Engineer: The target is bacterial molybdopterin adenylyltransferase.

Target sequence: MADAGEYDIIFTSGGTGLSPRDVTPEATLAAIERPVPGIPEAMRTASLEITPRAMLSRAVAGLRGKTLIINLPGSPKAALENVQVFLPTLEHAVETLRGDAHECADNT

Starting minibinder: MSAIEPPRIIFFDDLGLRIYFFLERIDGRWVLVGIEVRFPDGSEPLPLTAESHNLRESFDTLEEAIAAMYEYRDILRPEILAEYERRRR

Here is the predicted structure of the unmutated complex.
Amino acid sequence: MADAGEYDIIFTSGGTGLSPRDVTPEATLAAIERPVPGIPEAMRTASLEITPRAMLSRAVAGLRGKTLIINLPGSPKAALENVQVFLPTLEHAVETLRGDAHECADNT
Amino acid sequence: MSAIEPPRIIFFDDLGLRIYFFLERIDGRWVLVGIEVRFPDGSEPLPLTAESHNLRESFDTLEEAIAAMYEYRDILRPEILAEYERRRR
Repeated sequence: MADAGEYDIIFTSGGTGLSPRDVTPEATLAAIERPVPGIPEAMRTASLEITPRAMLSRAVAGLRGKTLIINLPGSPKAALENVQVFLPTLEHAVETLRGDAHECADNT
Repeated sequence: MSAIEPPRIIFFDDLGLRIYFFLERIDGRWVLVGIEVRFPDGSEPLPLTAESHNLRESFDTLEEAIAAMYEYRDILRPEILAEYERRRR
């Protein structure tokens, strides 16, 4: 495994459906410290405009240390659609991960 | 403006052969700087390069890079399987 502290974002591909072998969300939840549910919510919302099958996605996103982990679907087309949703926030997310004061809204 | 610290991204494909693609933004482009395979039996990771397979390693957008990563996983699979078999004598 690469040193996660060296990378800002990890995109995973596939394993987010309903099959018993689709365990990527569970592996991701085990690896993260704090979920970031707005990311998969926004991606699923955009995907639902294209196909109702998006409701079956179990994709998650979350933080491990200073690294953001984001599940993408296994289909290249769907994955690119999802990445486009995240892209406008990429720079801000990386700045926040690297050294901004932590977001007050993220503290409960 | 080009003041953005170069983000570093891992694209991980888990189709049984756990392929990690390492991307960095260099000079305004997304560059595939490394490929690593981790085998299910825990054997030593296999580093690969795009150059050794005559594959593109520099892209104008992140979307192009990710699209290529999906394509590359299928292109690299036969070599990865052959190496796995070689290791398991």

Analyst: All structures and binding effects discussed here are computed predictions, not measurements.

Engineer: What does p.Asp14Asn do, in the loop after the binder's first strand?

Analyst: The mutant ranks level with the starting design, which remains the parent sequence. Either residue only grazes target Ser13, so the charge seems to matter little.

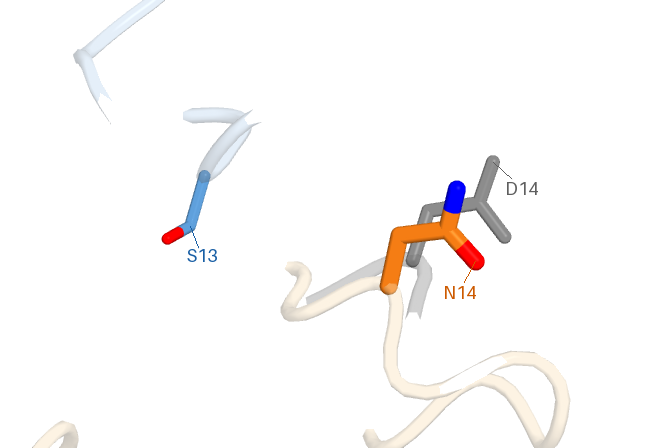
The p.Asp14Asn edit near target Ser13, with the old side chain gray, the new one orange and target residues blue. The close-ups each come from a single predicted structure, whose polar contacts are dashed; the text counts only contacts that most of the models share.

Engineer: What about p.Pro7Val with p.Arg8Lys, in the first strand?

Analyst: The modelled interaction gets stronger, and both edits enter the parent sequence. The pose shifts: binder position 7 leaves target Val94 for target Ile9 and Phe11, while position 8 moves its backbone pairing from target Asp8 and Ile9 to Ile9 and Phe11. Binder Pro6 and Ile10 gain backbone hydrogen bonds to target Asp8 and Ser13, respectively. Valine suits a strand better than proline and may encourage this new register, but neither edit is tested alone.

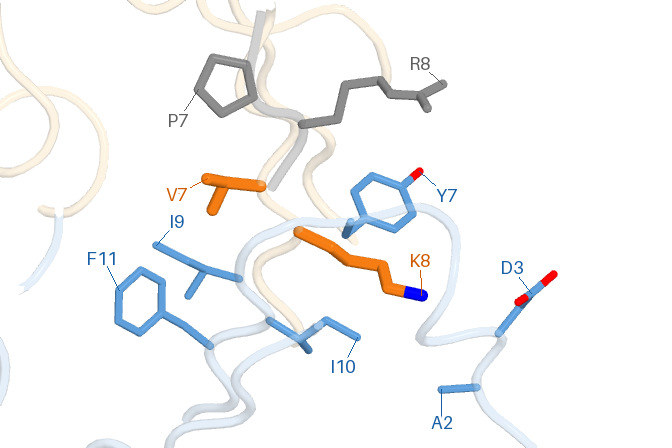
The p.Pro7Val and p.Arg8Lys edits near target Tyr7, Ile9, Ile10 and Phe11, with the old binder overlaid on the new pose.

Engineer: And p.Met1His, at the binder's N-terminus?

Analyst: It scores above the parent sequence and is carried forward. Methionine has no lasting target contact, histidine only brushes target Glu91, and binder Asp14 loses a backbone hydrogen bond to target Arg21. These contacts don't explain the gain.

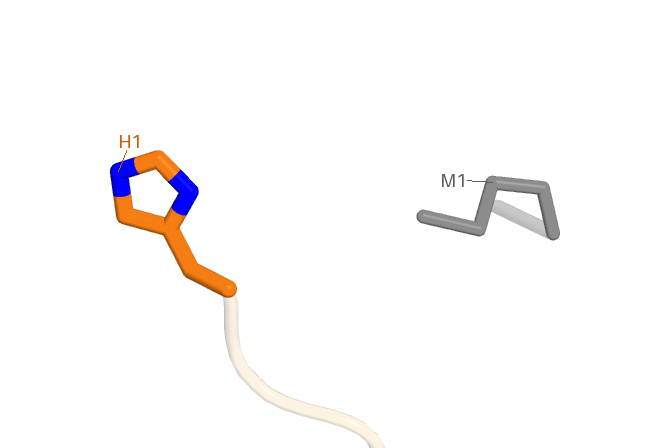
The p.Met1His edit, with the old binder overlaid on the new pose and no target residue near enough to draw.

Engineer: How does p.Pro6Lys fare, early in the first strand?

Analyst: It is predicted to strengthen binding and joins the parent sequence. Lysine keeps proline's contacts with target Tyr7 and Asp8 and adds backbone hydrogen bonds to target Asp8 and Ile9. Binder Ala3 also settles against target Val94. The likely advantage is lysine's backbone NH, a donor for strand pairing that proline lacks.

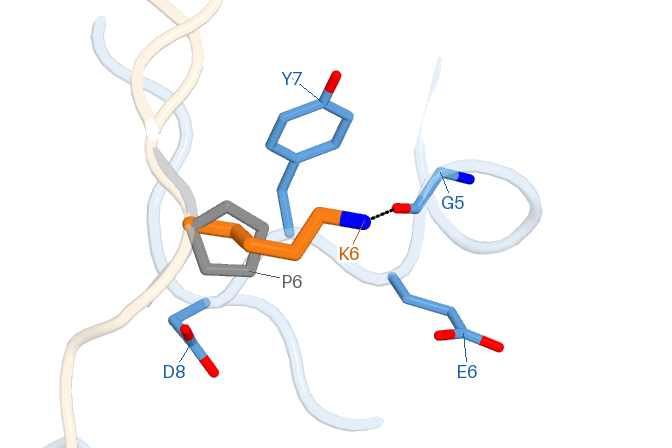
The p.Pro6Lys edit beside target Gly5, Glu6, Tyr7 and Asp8.

Engineer: What happens with p.Phe22Tyr, in the second strand?

Analyst: The ranking is essentially unchanged, so the parent sequence stays. Both rings rest against target Tyr7, and the hydroxyl finds no target partner. Binder Asp14 regains its bond to target Arg21 without evident benefit.

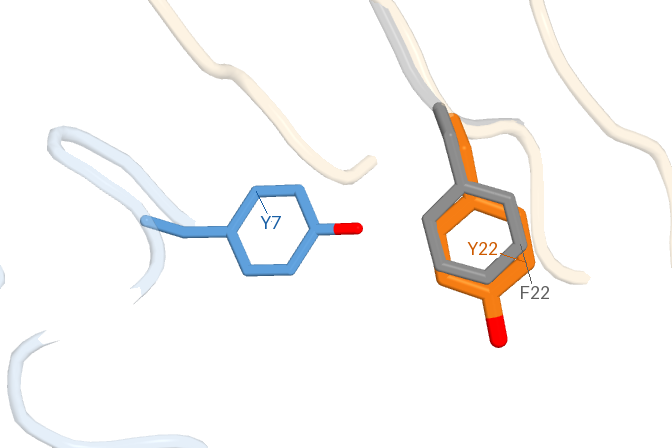
The p.Phe22Tyr edit beside target Tyr7.

Engineer: And p.Ile66Lys, in the binder's helix?

Analyst: The modelled interaction gets weaker, and isoleucine stays. It fits a hydrophobic patch formed by target Phe11, Leu80 and Val83. Lysine keeps Val83 and reaches target Leu72 but loses the other two, and hydrogen bonds to target Glu91 and Gln84 disappear elsewhere. Placing a charge among these nonpolar side chains is probably costly.

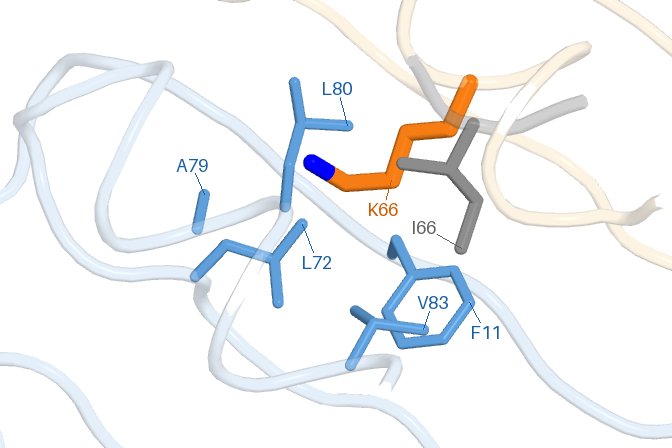
The p.Ile66Lys edit among target Phe11, Leu72, Ala79, Leu80 and Val83.

Engineer: What does p.Phe12Asp do, late in the first strand?

Analyst: It scores about the same and isn't adopted. Phenylalanine lies against target Thr12 and Thr24 and pairs with the backbone of target Ser13, whereas aspartate only skims Ser13 and Thr24. The contacts don't explain why that loss is tolerated.

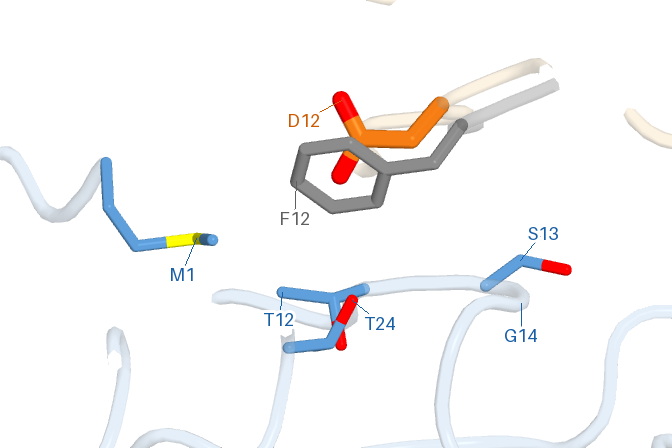
The p.Phe12Asp edit near target Thr12, Ser13 and Thr24.

Engineer: Back at binder position 6, what about p.Lys6Arg?

Analyst: Predicted binding holds steady, so lysine remains. Arginine keeps the same backbone bonds, touches target Gly5 and hydrogen-bonds to the backbone of target Glu6, while binder Ala3 loses target Val94. This fits the idea that backbone pairing matters more here than extra side-chain reach.

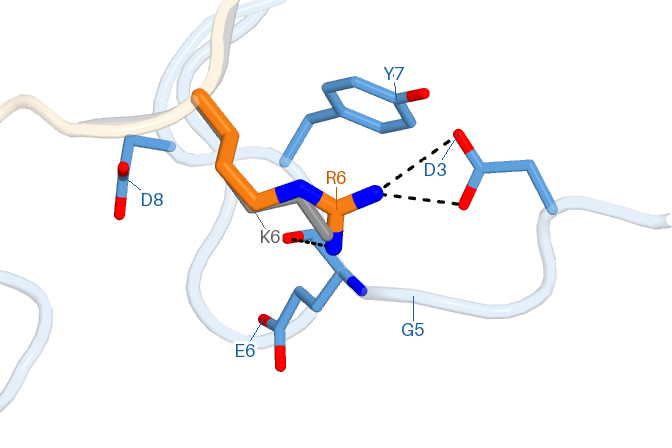
The p.Lys6Arg edit beside target Gly5, Glu6, Tyr7 and Asp8.

Engineer: How does p.Glu63Leu compare, in the helix?

Analyst: It ranks alongside the parent sequence, which is retained. Glutamate touches and hydrogen-bonds to target Gln84. Leucine gives up the bond but lies against both target Val83 and Gln84, plausibly an even trade of polar for nonpolar contact.

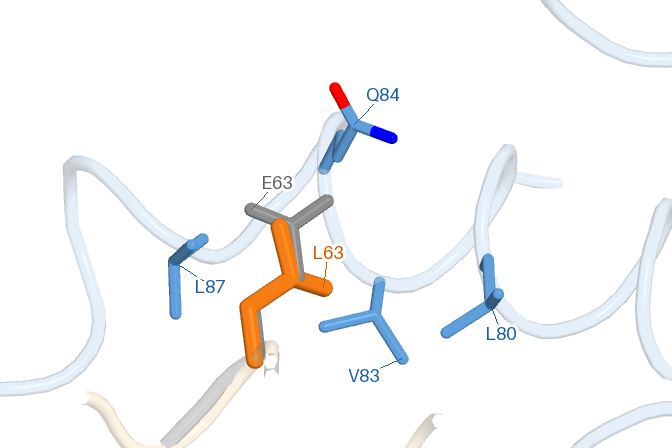
The p.Glu63Leu edit near target Leu80, Val83, Gln84 and Leu87.

Engineer: And p.Val7Asp, in the first strand?

Analyst: This edit is predicted to weaken binding and is dropped. Both residues contact target Phe11, so the difference presumably lies in their chemistry. A carboxylate is a poor partner for that nonpolar ring, and aspartate favors strands less than valine does.

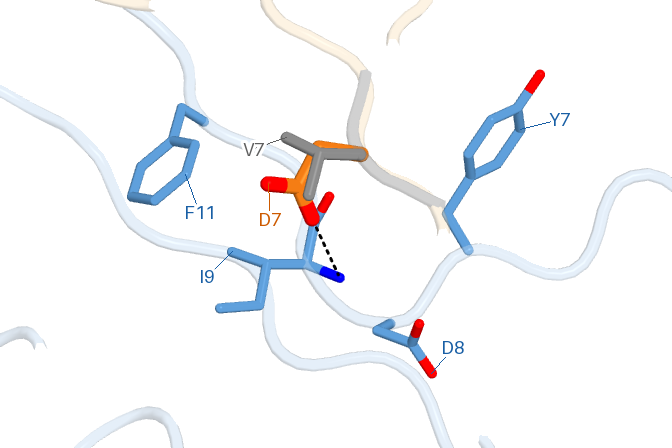
The p.Val7Asp edit near target Tyr7, Asp8, Ile9 and Phe11.

Engineer: What comes of p.Ile4Phe, in the N-terminal loop?

Analyst: The mutant ranks lower, so isoleucine is kept. Both side chains sit against target Ile9, Leu90, Glu91 and Val94. With phenylalanine, however, backbone hydrogen bonds from binder Ala3 to target Glu91 and from binder Lys6 to target Ile9 are lost. The larger ring may push the neighboring backbone out of place.

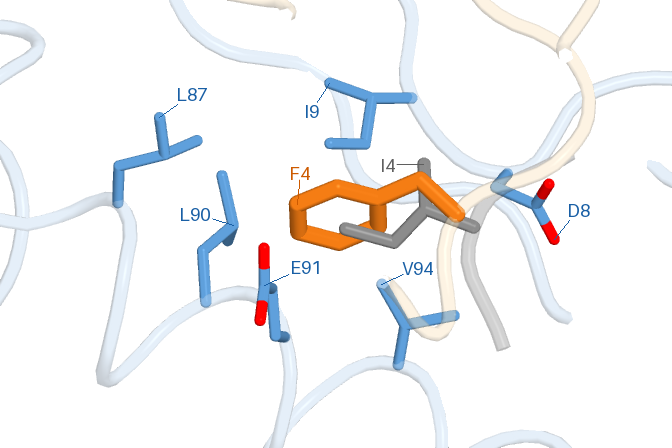
The p.Ile4Phe edit among target Ile9, Leu90, Glu91 and Val94.

Engineer: What about p.Ile9Ala, midway along the binder's first strand?

Analyst: The modelled interaction is about as strong, and the parent sequence stands. Contact with target Phe11 fades to a light touch, while binder Val7 gains contact with target Ile9, which may compensate.

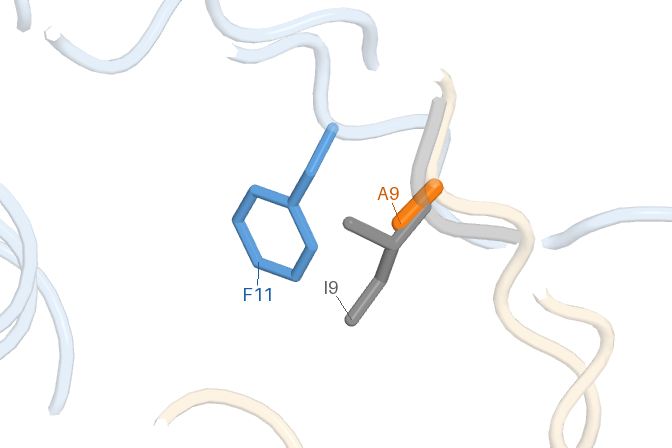
The p.Ile9Ala edit beside target Phe11.

Engineer: How about p.Phe12Met in the strand with p.Tyr70Lys in the helix?

Analyst: The pair scores below the parent sequence and is set aside. Binder Tyr70 spreads across target Ser13, Gly74, Ser75, Pro76 and Ala79, hydrogen-bonding to Ser13 and the backbone of target Pro73. Lysine retains only Pro76, and binder Arg73 loses its bond to target Gly74. Methionine keeps the strand pairing but loses target Thr12 and Thr24. Since binder position 12 tolerates aspartate, losing tyrosine is the likelier cause, though it isn't isolated.

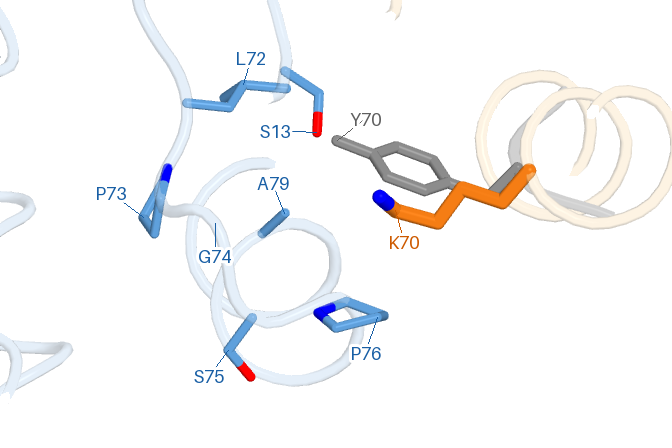
The p.Tyr70Lys edit near target Ser13, Pro73, Gly74 and Pro76.

Engineer: And p.Glu63Asp with p.Tyr70Lys, both in the helix?

Analyst: Together they are predicted to weaken binding, and neither is kept. Aspartate preserves the hydrogen bond to target Gln84 and adds contact with target Leu80. Lysine now bonds to target Ser13 and touches Pro76, but the ring's other contacts vanish, as does binder Arg73's bond to target Gly74. Both mutants lacking the tyrosine rank lower, suggesting that its broad contact matters, although each carries a second edit.

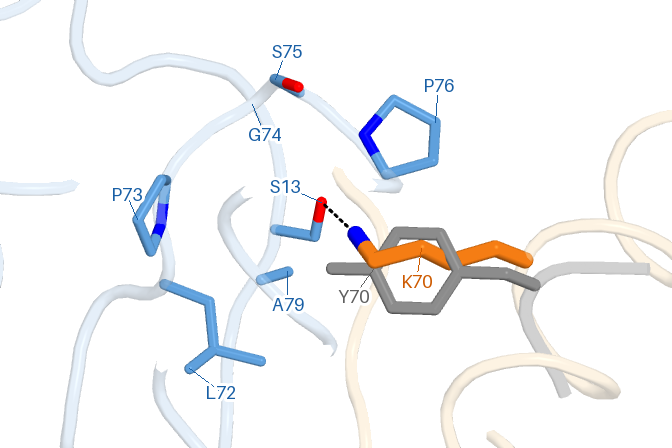
The p.Tyr70Lys edit beside target Ser13, Ser75, Pro76 and Ala79.

Engineer: What follows from p.Ala3Glu in the N-terminal loop with p.Lys8Arg in the strand?

Analyst: The modelled interaction gets weaker, leaving the parent sequence in place. Alanine contacts target Val94 and Glu95 and makes a backbone hydrogen bond to target Glu91. Glutamate exchanges these for a backbone bond to target Arg98, and binder Ser2 loses its bond to Glu91. Arginine reproduces lysine's contacts along the target strand. Repulsion between the new glutamate and the target's acidic helix residues is plausible, but the edits aren't separated.

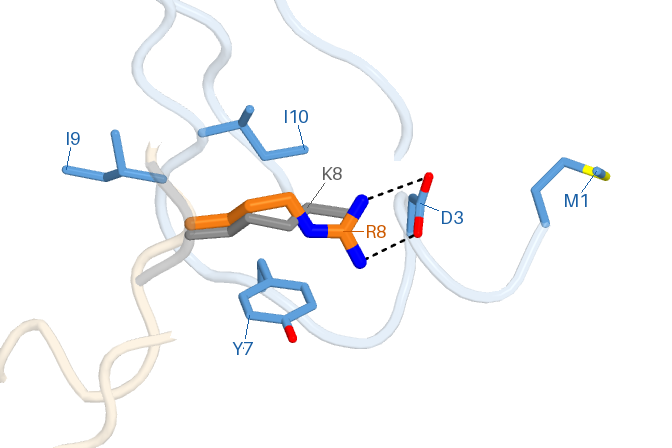
The p.Lys8Arg edit near target Tyr7, Ile9 and Ile10.

Engineer: What does p.Ile10Asp do, in the binder's first strand?

Analyst: It makes no clear difference to the ranking and isn't carried forward. The side chain moves from target Ile10 to target Thr12, which binder Phe12 stops touching. Backbone hydrogen bonds to target Phe11 and Ser13 persist, which may explain the tolerance.

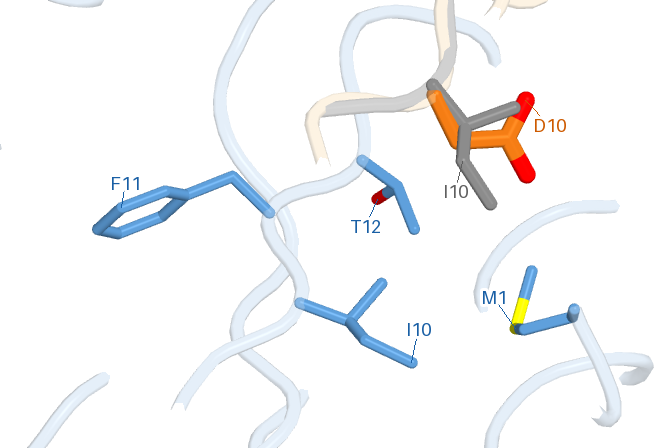
The p.Ile10Asp edit near target Ile10, Phe11 and Thr12.

Engineer: Which design ranks highest overall?

Analyst: The one carrying p.Met1His, p.Pro6Lys, p.Pro7Val and p.Arg8Lys. It scores far above the start, and its interface is predicted with confidence.

Final sequence: HSAIEKVKIIFFDDLGLRIYFFLERIDGRWVLVGIEVRFPDGSEPLPLTAESHNLRESFDTLEEAIAAMYEYRDILRPEILAEYERRRR

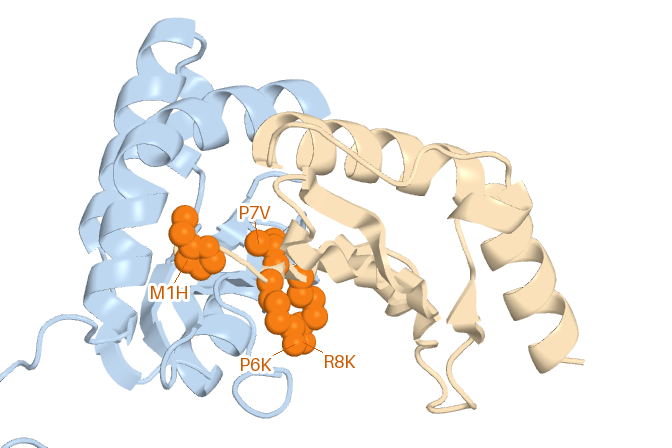
The final complex, with the target pale blue, the binder pale orange and side chains that differ from the start as orange spheres.

Engineer: What does this target want from a binder?

Analyst: The predictions favor a strand that pairs with target Asp8 through Ser13, using the backbones of binder positions 6, 8, 10 and 12. Lysine and arginine serve equally at 6, and single edits at 9, 10, 12, 14, 22 and 63 are tolerated. Histidine at 1 is favored for unclear reasons.

Side chains appear to count most at four binder positions: isoleucine at 4 against target Ile9, Leu90 and Val94; valine at 7 against target Phe11; isoleucine at 66 against target Phe11, Leu80 and Val83; and probably tyrosine at 70, covering target Gly74 to Pro76 and bonding to target Ser13.

On the binder, the predictions argue against proline at 6, a bulky ring at 4 and charge at 7 or 66. Less certainly, since the evidence comes from paired edits, they disfavor proline at 7, lysine at 70 and an acidic residue at 3.